Mutating a minibinder against a HEAT repeat protein

How does a small protein grip a surface where oily side chains sit among charged and polar ones? Covering the oily parts is generally favorable, but polar groups buried along the way lose their water and need new partners. A HEAT repeat protein from Cyanophyceae poses this problem across a mostly helical face.

Target sequence: MNEIEIRGHLQSDDPQRRMRGLTALRDYEPEVAVPLLTNLVGDPEVLVRSFVAMGLGRKRSQSGFEALVTMLGDGDANIRAEAASSLALYGEASVPYLRRLFREDVGWLSRHGIIASLMEMSYPDVLLELCKQGLSDRNLLVRETALDGLGSLANTIESDRALELLLPQVDSPQWQLRSRVAHALRHFSDERAEAALEQLRHDRDHRVVATLLDAAF

Starting minibinder, 65 residues: SEKEKIIELIKKLAKEFSEMPGAHAKSRAIFLLFLLEEVKKMGDNPPFSEETIKDLYAFMKDRLK

Computed backbone of the complex, before any changes:
């Protein structure tokens, strides 16, 4: 699809055509793609705005970064989370915005997505900080993701601190969290982790025990 | 119904991402599960098609490379 055809699709009243135009920009340089993406940051369709946010993560530029920052204030939690995920691809420059959004967003989806993004980045101190906050999150999925994030720190300079945050969660009243702790502890080569895993092998909930049976293989 | 077909497609594609390695693939599965809940709230004629969901999946999957 050439640039003239793409512009036609992006101007369509049909959101499917607008999304096809956006996907066609994957093969274009940022100087062409980014202006066209940013024209649609206010699109009425959530799926169109999702494509815009994803595209701006792929087409790295200063104006794309700035557009993603504005999308962190989107009214839809889905778009805020996607904008944060795409902003993370810009590296260290994104970190202050991700920390602020994690602290301030009333929606759980962005907090989950920020931890997931940081697990793919090289900022173990930031990941540890946000996982520590996430352990007391109101949303169970965010707490589970925080445990996963702590597990990902096992082979980093934050390994001991991550383990210290994980160990108390072995006694969580929620089986979902004890199961995630079991998954996370497997990454550690530490006697405290092995002792905690032995306790979880005898857990009162069969789903926690089953997690550890599959882990042996 | 078209809504039911879209729901089943989103479930299938979310499962596909959940089986892929990497935290980004897991994040994509969770996004599709959230989209699934939004679609369940919609009327019988959502403003998009199965093709739209396939295009979204392809876009997200390409980004994992």
């Amino acid at each position: 699809m050439n640039e003239i055809e793409i512009r036609g699709h992006l101007q369509s009243d049909d959101p499917q055509r607008r999304m096809r135009g956006l996907t066609a920009l994957r093969d274009y340089e940022p100087e062409v793609a980014v202006p066209l993406l940013t024209n649609l940051v206010g699109d009425p369709e959530v799926l169109v705005r999702s494509f815009v946010a994803m595209g701006l993560g792929r087409k790295r530029s200063q104006s794309g970064f700035e557009a993603l920052v504005t999308m962190l204030g989107d009214g839809d939690a889905n778009i805020r989370a996607e904008a944060a995920s795409s902003l993370a691809l810009y590296g260290e420059a994104s970190v202050p915005y991700l920390r602020r959004l994690f602290r301030e967003d009333v929606g759980w989806l962005s907090r989950h997505g920020i931890i997931a993004s940081l697990m793919e980045m090289s900022y173990p101190d930031v990941l540890l900080e946000l996982c520590k906050q996430g352990l007391s999150d109101r949303n169970l999925l965010v707490r589970e993701t925080a445990l996963d994030g702590l597990g990902s720190l096992a082979n980093t300079i934050e390994s001991d601190r991550a383990l210290e945050l994980l160990l108390p969660q072995v006694d969580s009243p929620q089986w979902q969290l004890r199961s995630r702790v079991a998954h996370a502890l497997r990454h550690f080569s530490d006697e405290r982790a092995e002792a905690a895993l032995e306790q979880l092998r005898h857990d009162r909930d069969h789903r926690v025990v089953a997690t550890l049976l599959d882990a042996a293989f | 119904s078209e809504k039911e077909k879209i729901i089943e497609l989103i479930k299938k594609l979310a499962k596909e991402f959940s089986e892929m390695p990497g935290a980004h693939a897991k994040s994509r599965a969770i996004f599709l599960l959230f989209l699934l809940e939004e679609v369940k709230k919609m009327g019988d004629n959502p403003p998009f098609s199965e093709e739209t969901i396939k295009d979204l999946y392809a876009f997200m999957k390409d980004r994992l490379k």

Every structure and outcome here comes from computational prediction of the interface, and none is measured. Each round mutates the best design so far and is compared with it.

Round 1. Binder Leu56, in helix 3, rests against target Phe51 and Met54. Is it true that L56Y would impair recognition? No; predicted recognition stays steady. Tyrosine keeps both contacts, reaches target Leu47 and hydrogen-bonds to Ser50, perhaps only repaying the cost of burying its hydroxyl. Leu56 stays.

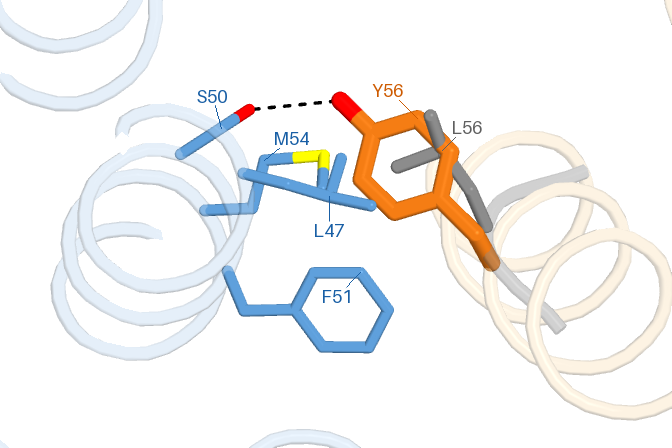
L56Y, with the old side chain gray, the new one orange, and target Leu47, Ser50, Phe51 and Met54 blue. Each close-up shows one of several predicted models, with close polar atoms joined by dashes; the text counts only contacts that most of the models share.

Round 2. Binder Phe31, in helix 2, lies against target Asn78. Does F31L raise binding? It doesn't; predicted binding is flat. Leucine meets target Leu109 instead, apparently an even trade, and Phe31 remains.

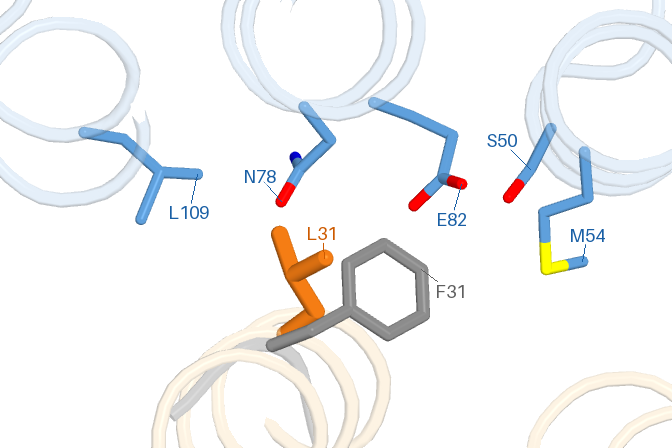
F31L with target Asn78, Glu82 and Leu109.

Round 3. Binder Asp55, in helix 3, only grazes target Arg20, Thr23 and Phe51. Is D55Q one to keep or toss? Either, as modelled binding is unaffected. Glutamine hydrogen-bonds to target Thr23, but that bond may be worth little more than one to water. Asp55 is retained.

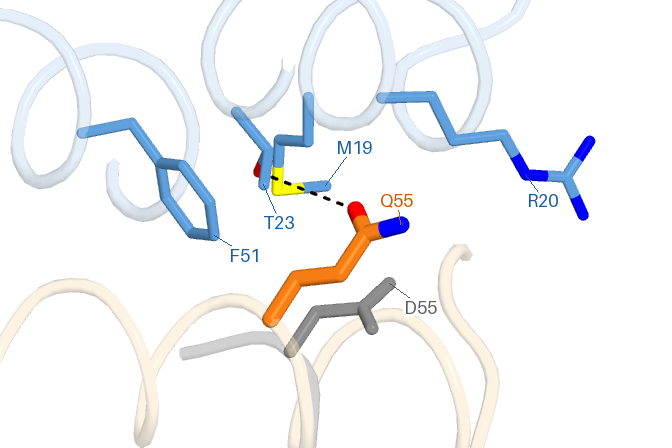
D55Q beside target Arg20, Thr23 and Phe51.

Round 4. L56F puts a ring where the binder's leucine meets target Phe51 and Met54. Is binding increased, decreased or unchanged? Essentially unchanged, in the prediction. Phenylalanine has the same partners, while binder Asp62 loses its salt bridge to target Arg58. As with tyrosine, extra bulk seems tolerated but unrewarded, and Leu56 stays.

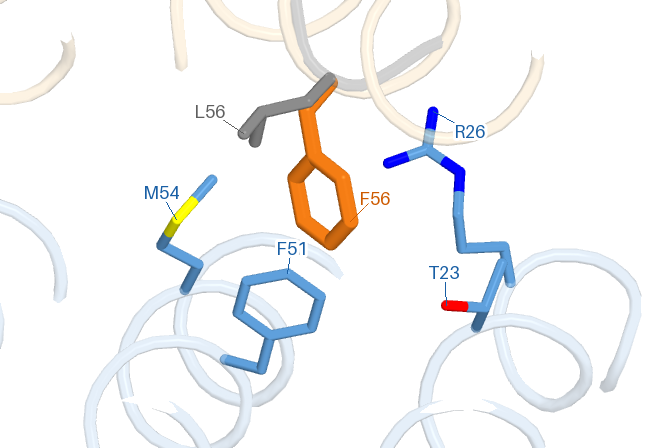
L56F near target Phe51 and Met54, with the old binder laid onto the new pose.

Round 5. F31Y adds a hydroxyl to the binder ring lying against target Asn78. What is the likely effect? A large gain in predicted binding. Tyrosine holds that contact and hydrogen-bonds to target Ser50, while binder Arg63 gains contacts with target Ser85 and Leu89. Since leucine makes no difference here, the polar group is the probable cause. F31Y is carried forward.

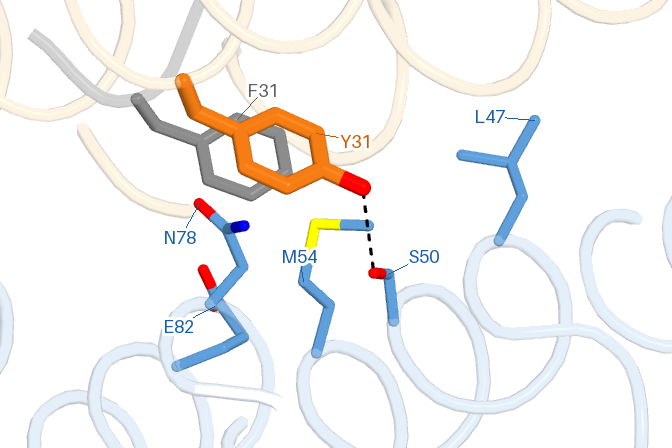
F31Y among target Ser50, Asn78 and Glu82.

Round 6. Binder Phe48, in a loop, leans on target Leu47. Is it true that F48H would impair recognition? Yes, predicted recognition falls sharply. Histidine still touches Leu47, but binder Asp55 and Phe59 lose contact with target Thr23. A smaller, more polar ring probably suits leucine less well and may unsettle neighboring helix 3. Phe48 stays.

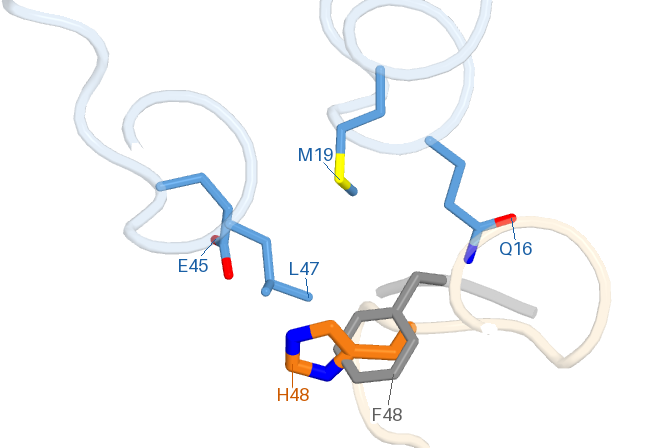
F48H with target Gln16, Met19, Glu45 and Leu47.

Round 7. Binder Arg63, in helix 3, forms a salt bridge with target Glu82, hydrogen-bonds to Ser85 and Ser86, and touches Leu89. Does R63E raise binding? No, it lowers predicted binding. Glutamate gives up this network and sits near the like charge of Glu82, and both probably cost something. Arg63 is kept.

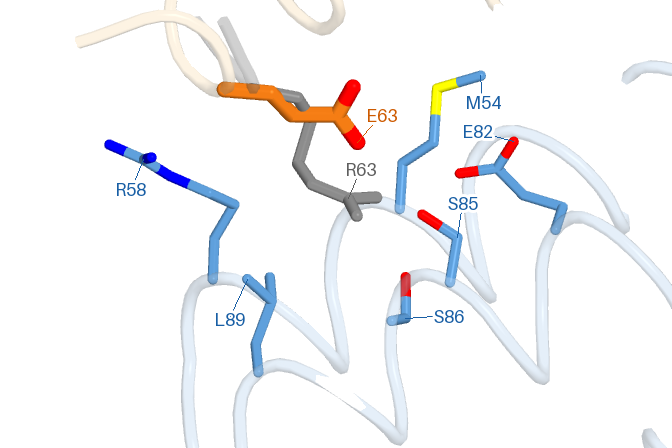
R63E facing target Glu82, Ser85, Ser86 and Leu89.

Round 8. Binder Met60, in helix 3, now only brushes target Met54. Should M60V be kept or tossed? Tossed; computed binding is far worse. Valine finds no stable target contact, and the binder shifts, losing contacts with target Met19, Thr23 and Asn78 while making others. Methionine's faint contact cannot explain so large a loss, but it may support the binder's own shape, and branched valine is poorly suited to helices.

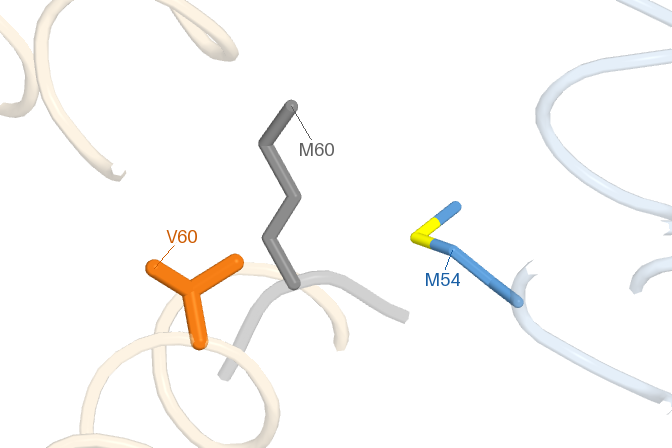
M60V near target Met54.

Round 9. D55E lengthens a binder side chain that now sits against target Thr23 and Phe51. Does binding increase, decrease or hold? It is predicted to decrease. Glutamate keeps only Thr23, and binder Phe59 loses touch with both target residues. Equally long glutamine is neutral in the starting design, so the trouble may be the displaced charge or the changed surroundings. Asp55 stays.

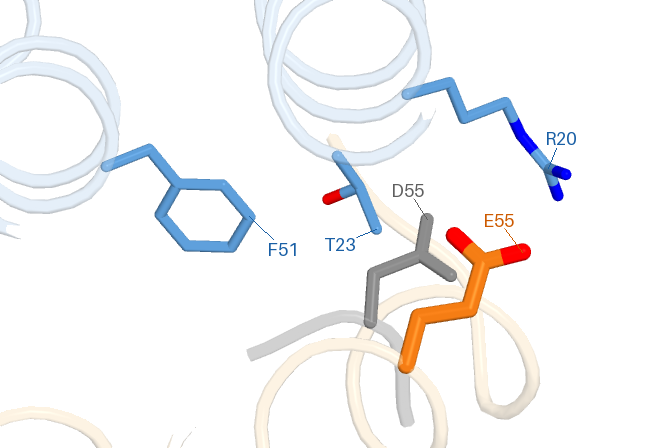
D55E beside target Arg20, Thr23 and Phe51.

Round 10. Binder Ala23, in helix 2, nestles against target Ala116. What is A23G likely to do? A loss in binding is expected. Glycine scarcely reaches target Ala116 and Glu120. Removing the methyl group probably leaves a gap and makes the helix more flexible. Ala23 remains.

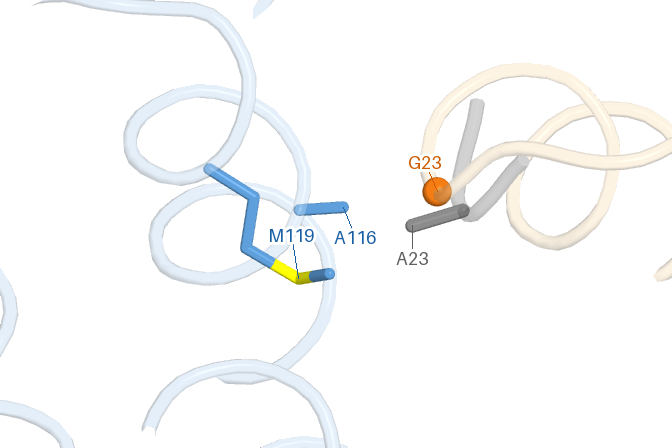
A23G with target Ala116 and Met119.

Round 11. M60A trims the binder methionine that skims target Met54. Would it impair recognition? It would, according to the prediction. Alanine has no lasting target contact, and binder Phe59 comes away from target Phe51 and Met54. Alanine favors helices, so this result and valine's together suggest that methionine's length helps position helix 3. Met60 is retained.

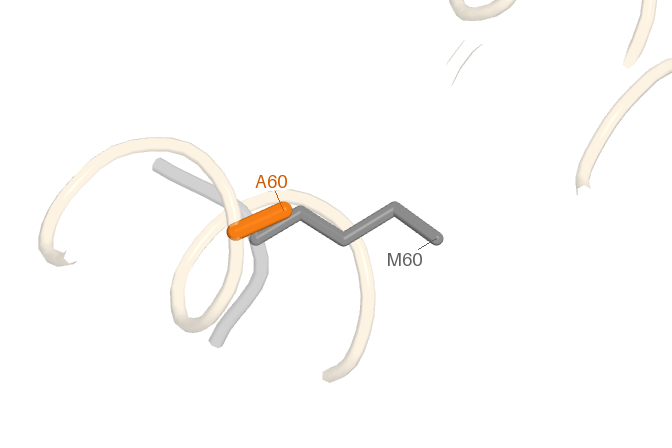
M60A, with the old binder laid onto the new pose and no target residue close enough to draw.

Round 12. R63V replaces the binder arginine that engages target Glu82, Ser85, Ser86 and Leu89. Does it raise binding? It doesn't; modelled binding drops. Valine touches only target Arg58. With no charge repulsion to blame this time, losing arginine's reach and polar bonds seems enough to hurt. Arg63 stays.

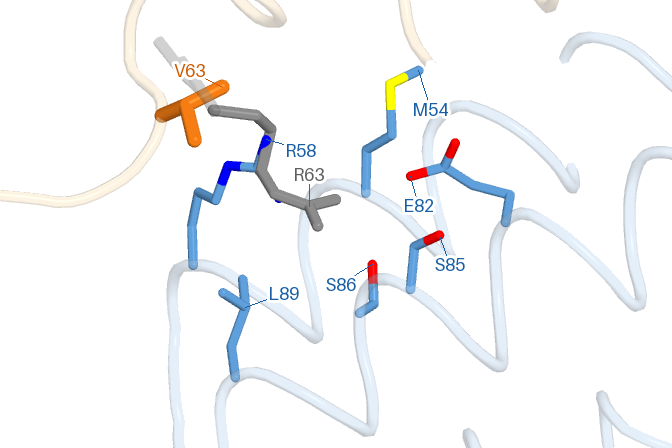
R63V with target Arg58, Glu82, Ser85 and Ser86.

Round 13. Binder Phe59, in helix 3, fits among target Leu22, Thr23, Arg26, Phe51 and Met54. Keep or toss F59I? Toss; predicted binding worsens. Isoleucine reaches only target Arg26 and Arg58, and binder Asp62 loses its salt bridge to Arg26. This patch appears to need a broad ring as well as hydrophobicity.

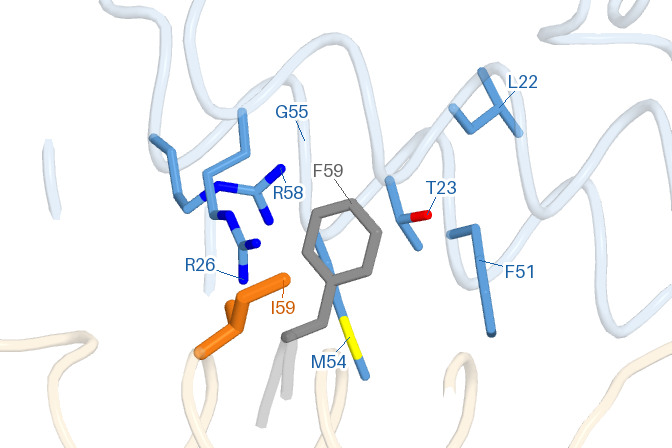
F59I among target Thr23, Arg26, Phe51, Met54 and Arg58.

Round 14. Binder Ser27, in helix 2, hydrogen-bonds to target His112. Does S27F leave binding increased, decreased or unchanged? Increased, in the model. The ring lies against target Ala81, Leu109, His112 and Gly113, and binder Arg63 gains a salt bridge to target Glu120. The small alanine and glycine plausibly leave a hollow, and filling it seems to outweigh the lost hydrogen bond. S27F is carried forward.

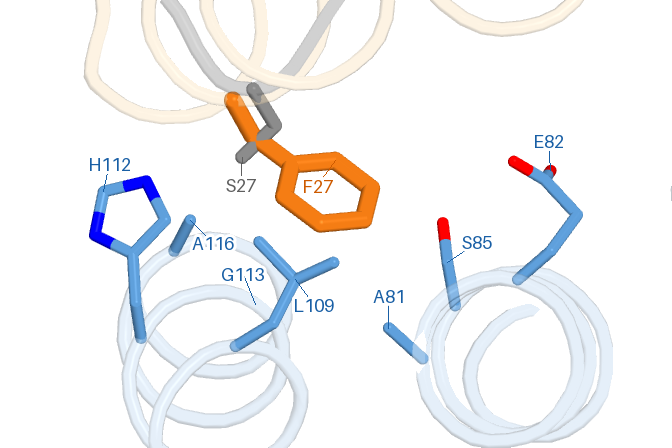
S27F with target Ala81, Leu109, His112 and Gly113.

Round 15. Binder His24, in helix 2, hydrogen-bonds to target Ser85 and touches Glu120. What is the likely effect of H24M? A predicted gain in binding. Methionine stretches along target Ala116, Ser117 and Glu120, where a flexible chain may fit more closely than a rigid polar ring. H24M joins the best design so far.

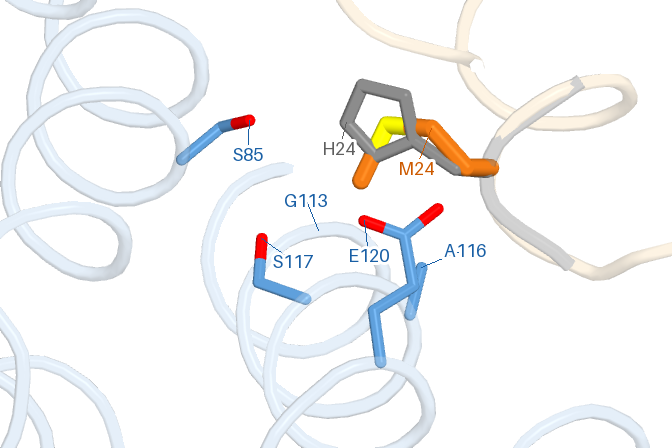
H24M beside target Ser85, Ala116, Ser117 and Glu120.

Round 16. Binder Tyr31 hydrogen-bonds to target Ser50 and rests on Asn78. Is it true that Y31Q would impair recognition? Not true; predicted recognition improves. Glutamine hydrogen-bonds to target Asn78 and Glu82, and a backbone hydrogen bond also links it to Asn78. Across the residues tried here, polar bonding seems to matter more than an aromatic ring. Y31Q is adopted.

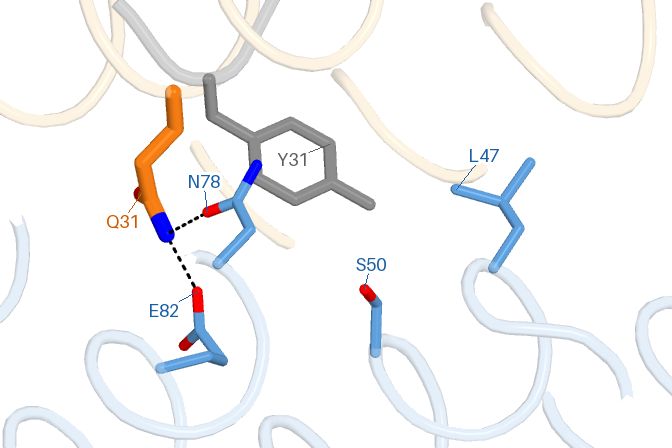
Y31Q with target Ser50, Asn78 and Glu82.

Round 17. In binder helix 2, Ile30 touches target Trp108 and His112, and Phe34 touches target Trp108 and Leu109. In helix 3, Thr52 meets target Met19 and Phe51. Do I30A, F34V and T52Q together raise binding? They are predicted to, and all are kept. Ala30 still meets Trp108, Val34 keeps both partners, and Gln52 lies against target Gln16 and Met19. Smaller side chains may seat better around the tryptophan, but no mutation is tested alone, so none can take the credit.

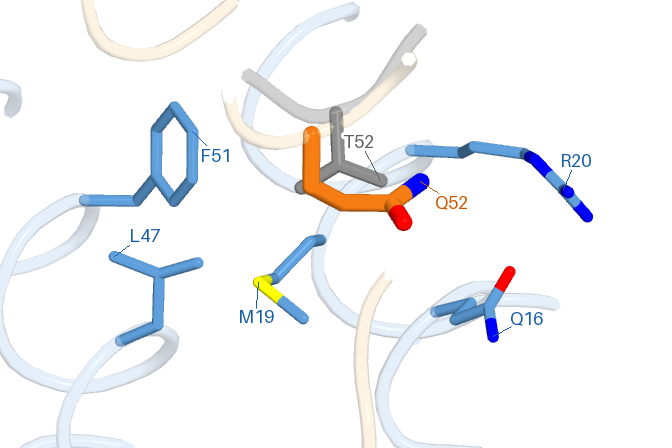
T52Q near target Gln16, Met19 and Phe51.

The best design overall carries H24M, S27F, I30A, F31Q (by way of tyrosine), F34V and T52Q. Its predicted binding is far better than that of the start, and its interface is modelled with confidence.

Final sequence: SEKEKIIELIKKLAKEFSEMPGAMAKFRAAQLLVLLEEVKKMGDNPPFSEEQIKDLYAFMKDRLK

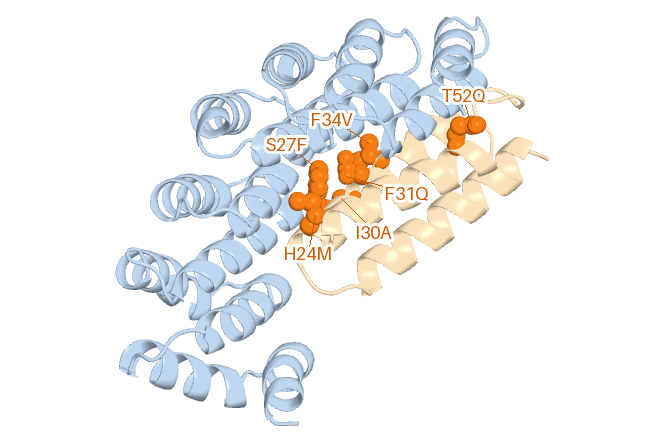
The final complex, with the target pale blue, the binder pale orange and side chains that differ from the start as orange spheres.

What does this target want from a binder? Along binder helix 2, the predictions favor close nonpolar packing: Ala23 and Met24 against target Ala116, and Phe27 against target Ala81, Leu109, His112 and Gly113. Position 31 does best with a hydrogen-bonding side chain, especially glutamine facing target Asn78 and Glu82. Smaller residues at binder positions 30 and 34 and glutamine at 52 are supported only as a set.

In the loop and helix 3, the predictions favor phenylalanine at 48 against target Leu47 and at 59 against target Phe51 and Met54. They also favor a short aspartate at 55, methionine at 60, and arginine at 63 within reach of target Ser85 and a nearby glutamate. Position 56 accepts leucine or an aromatic ring about equally.

The binder changes predicted to weaken binding, and so to avoid, are glycine at 23, histidine at 48, glutamate at 55, isoleucine at 59, and glutamate or valine at 63. The same goes for shortening Met60, even though it hardly meets the target.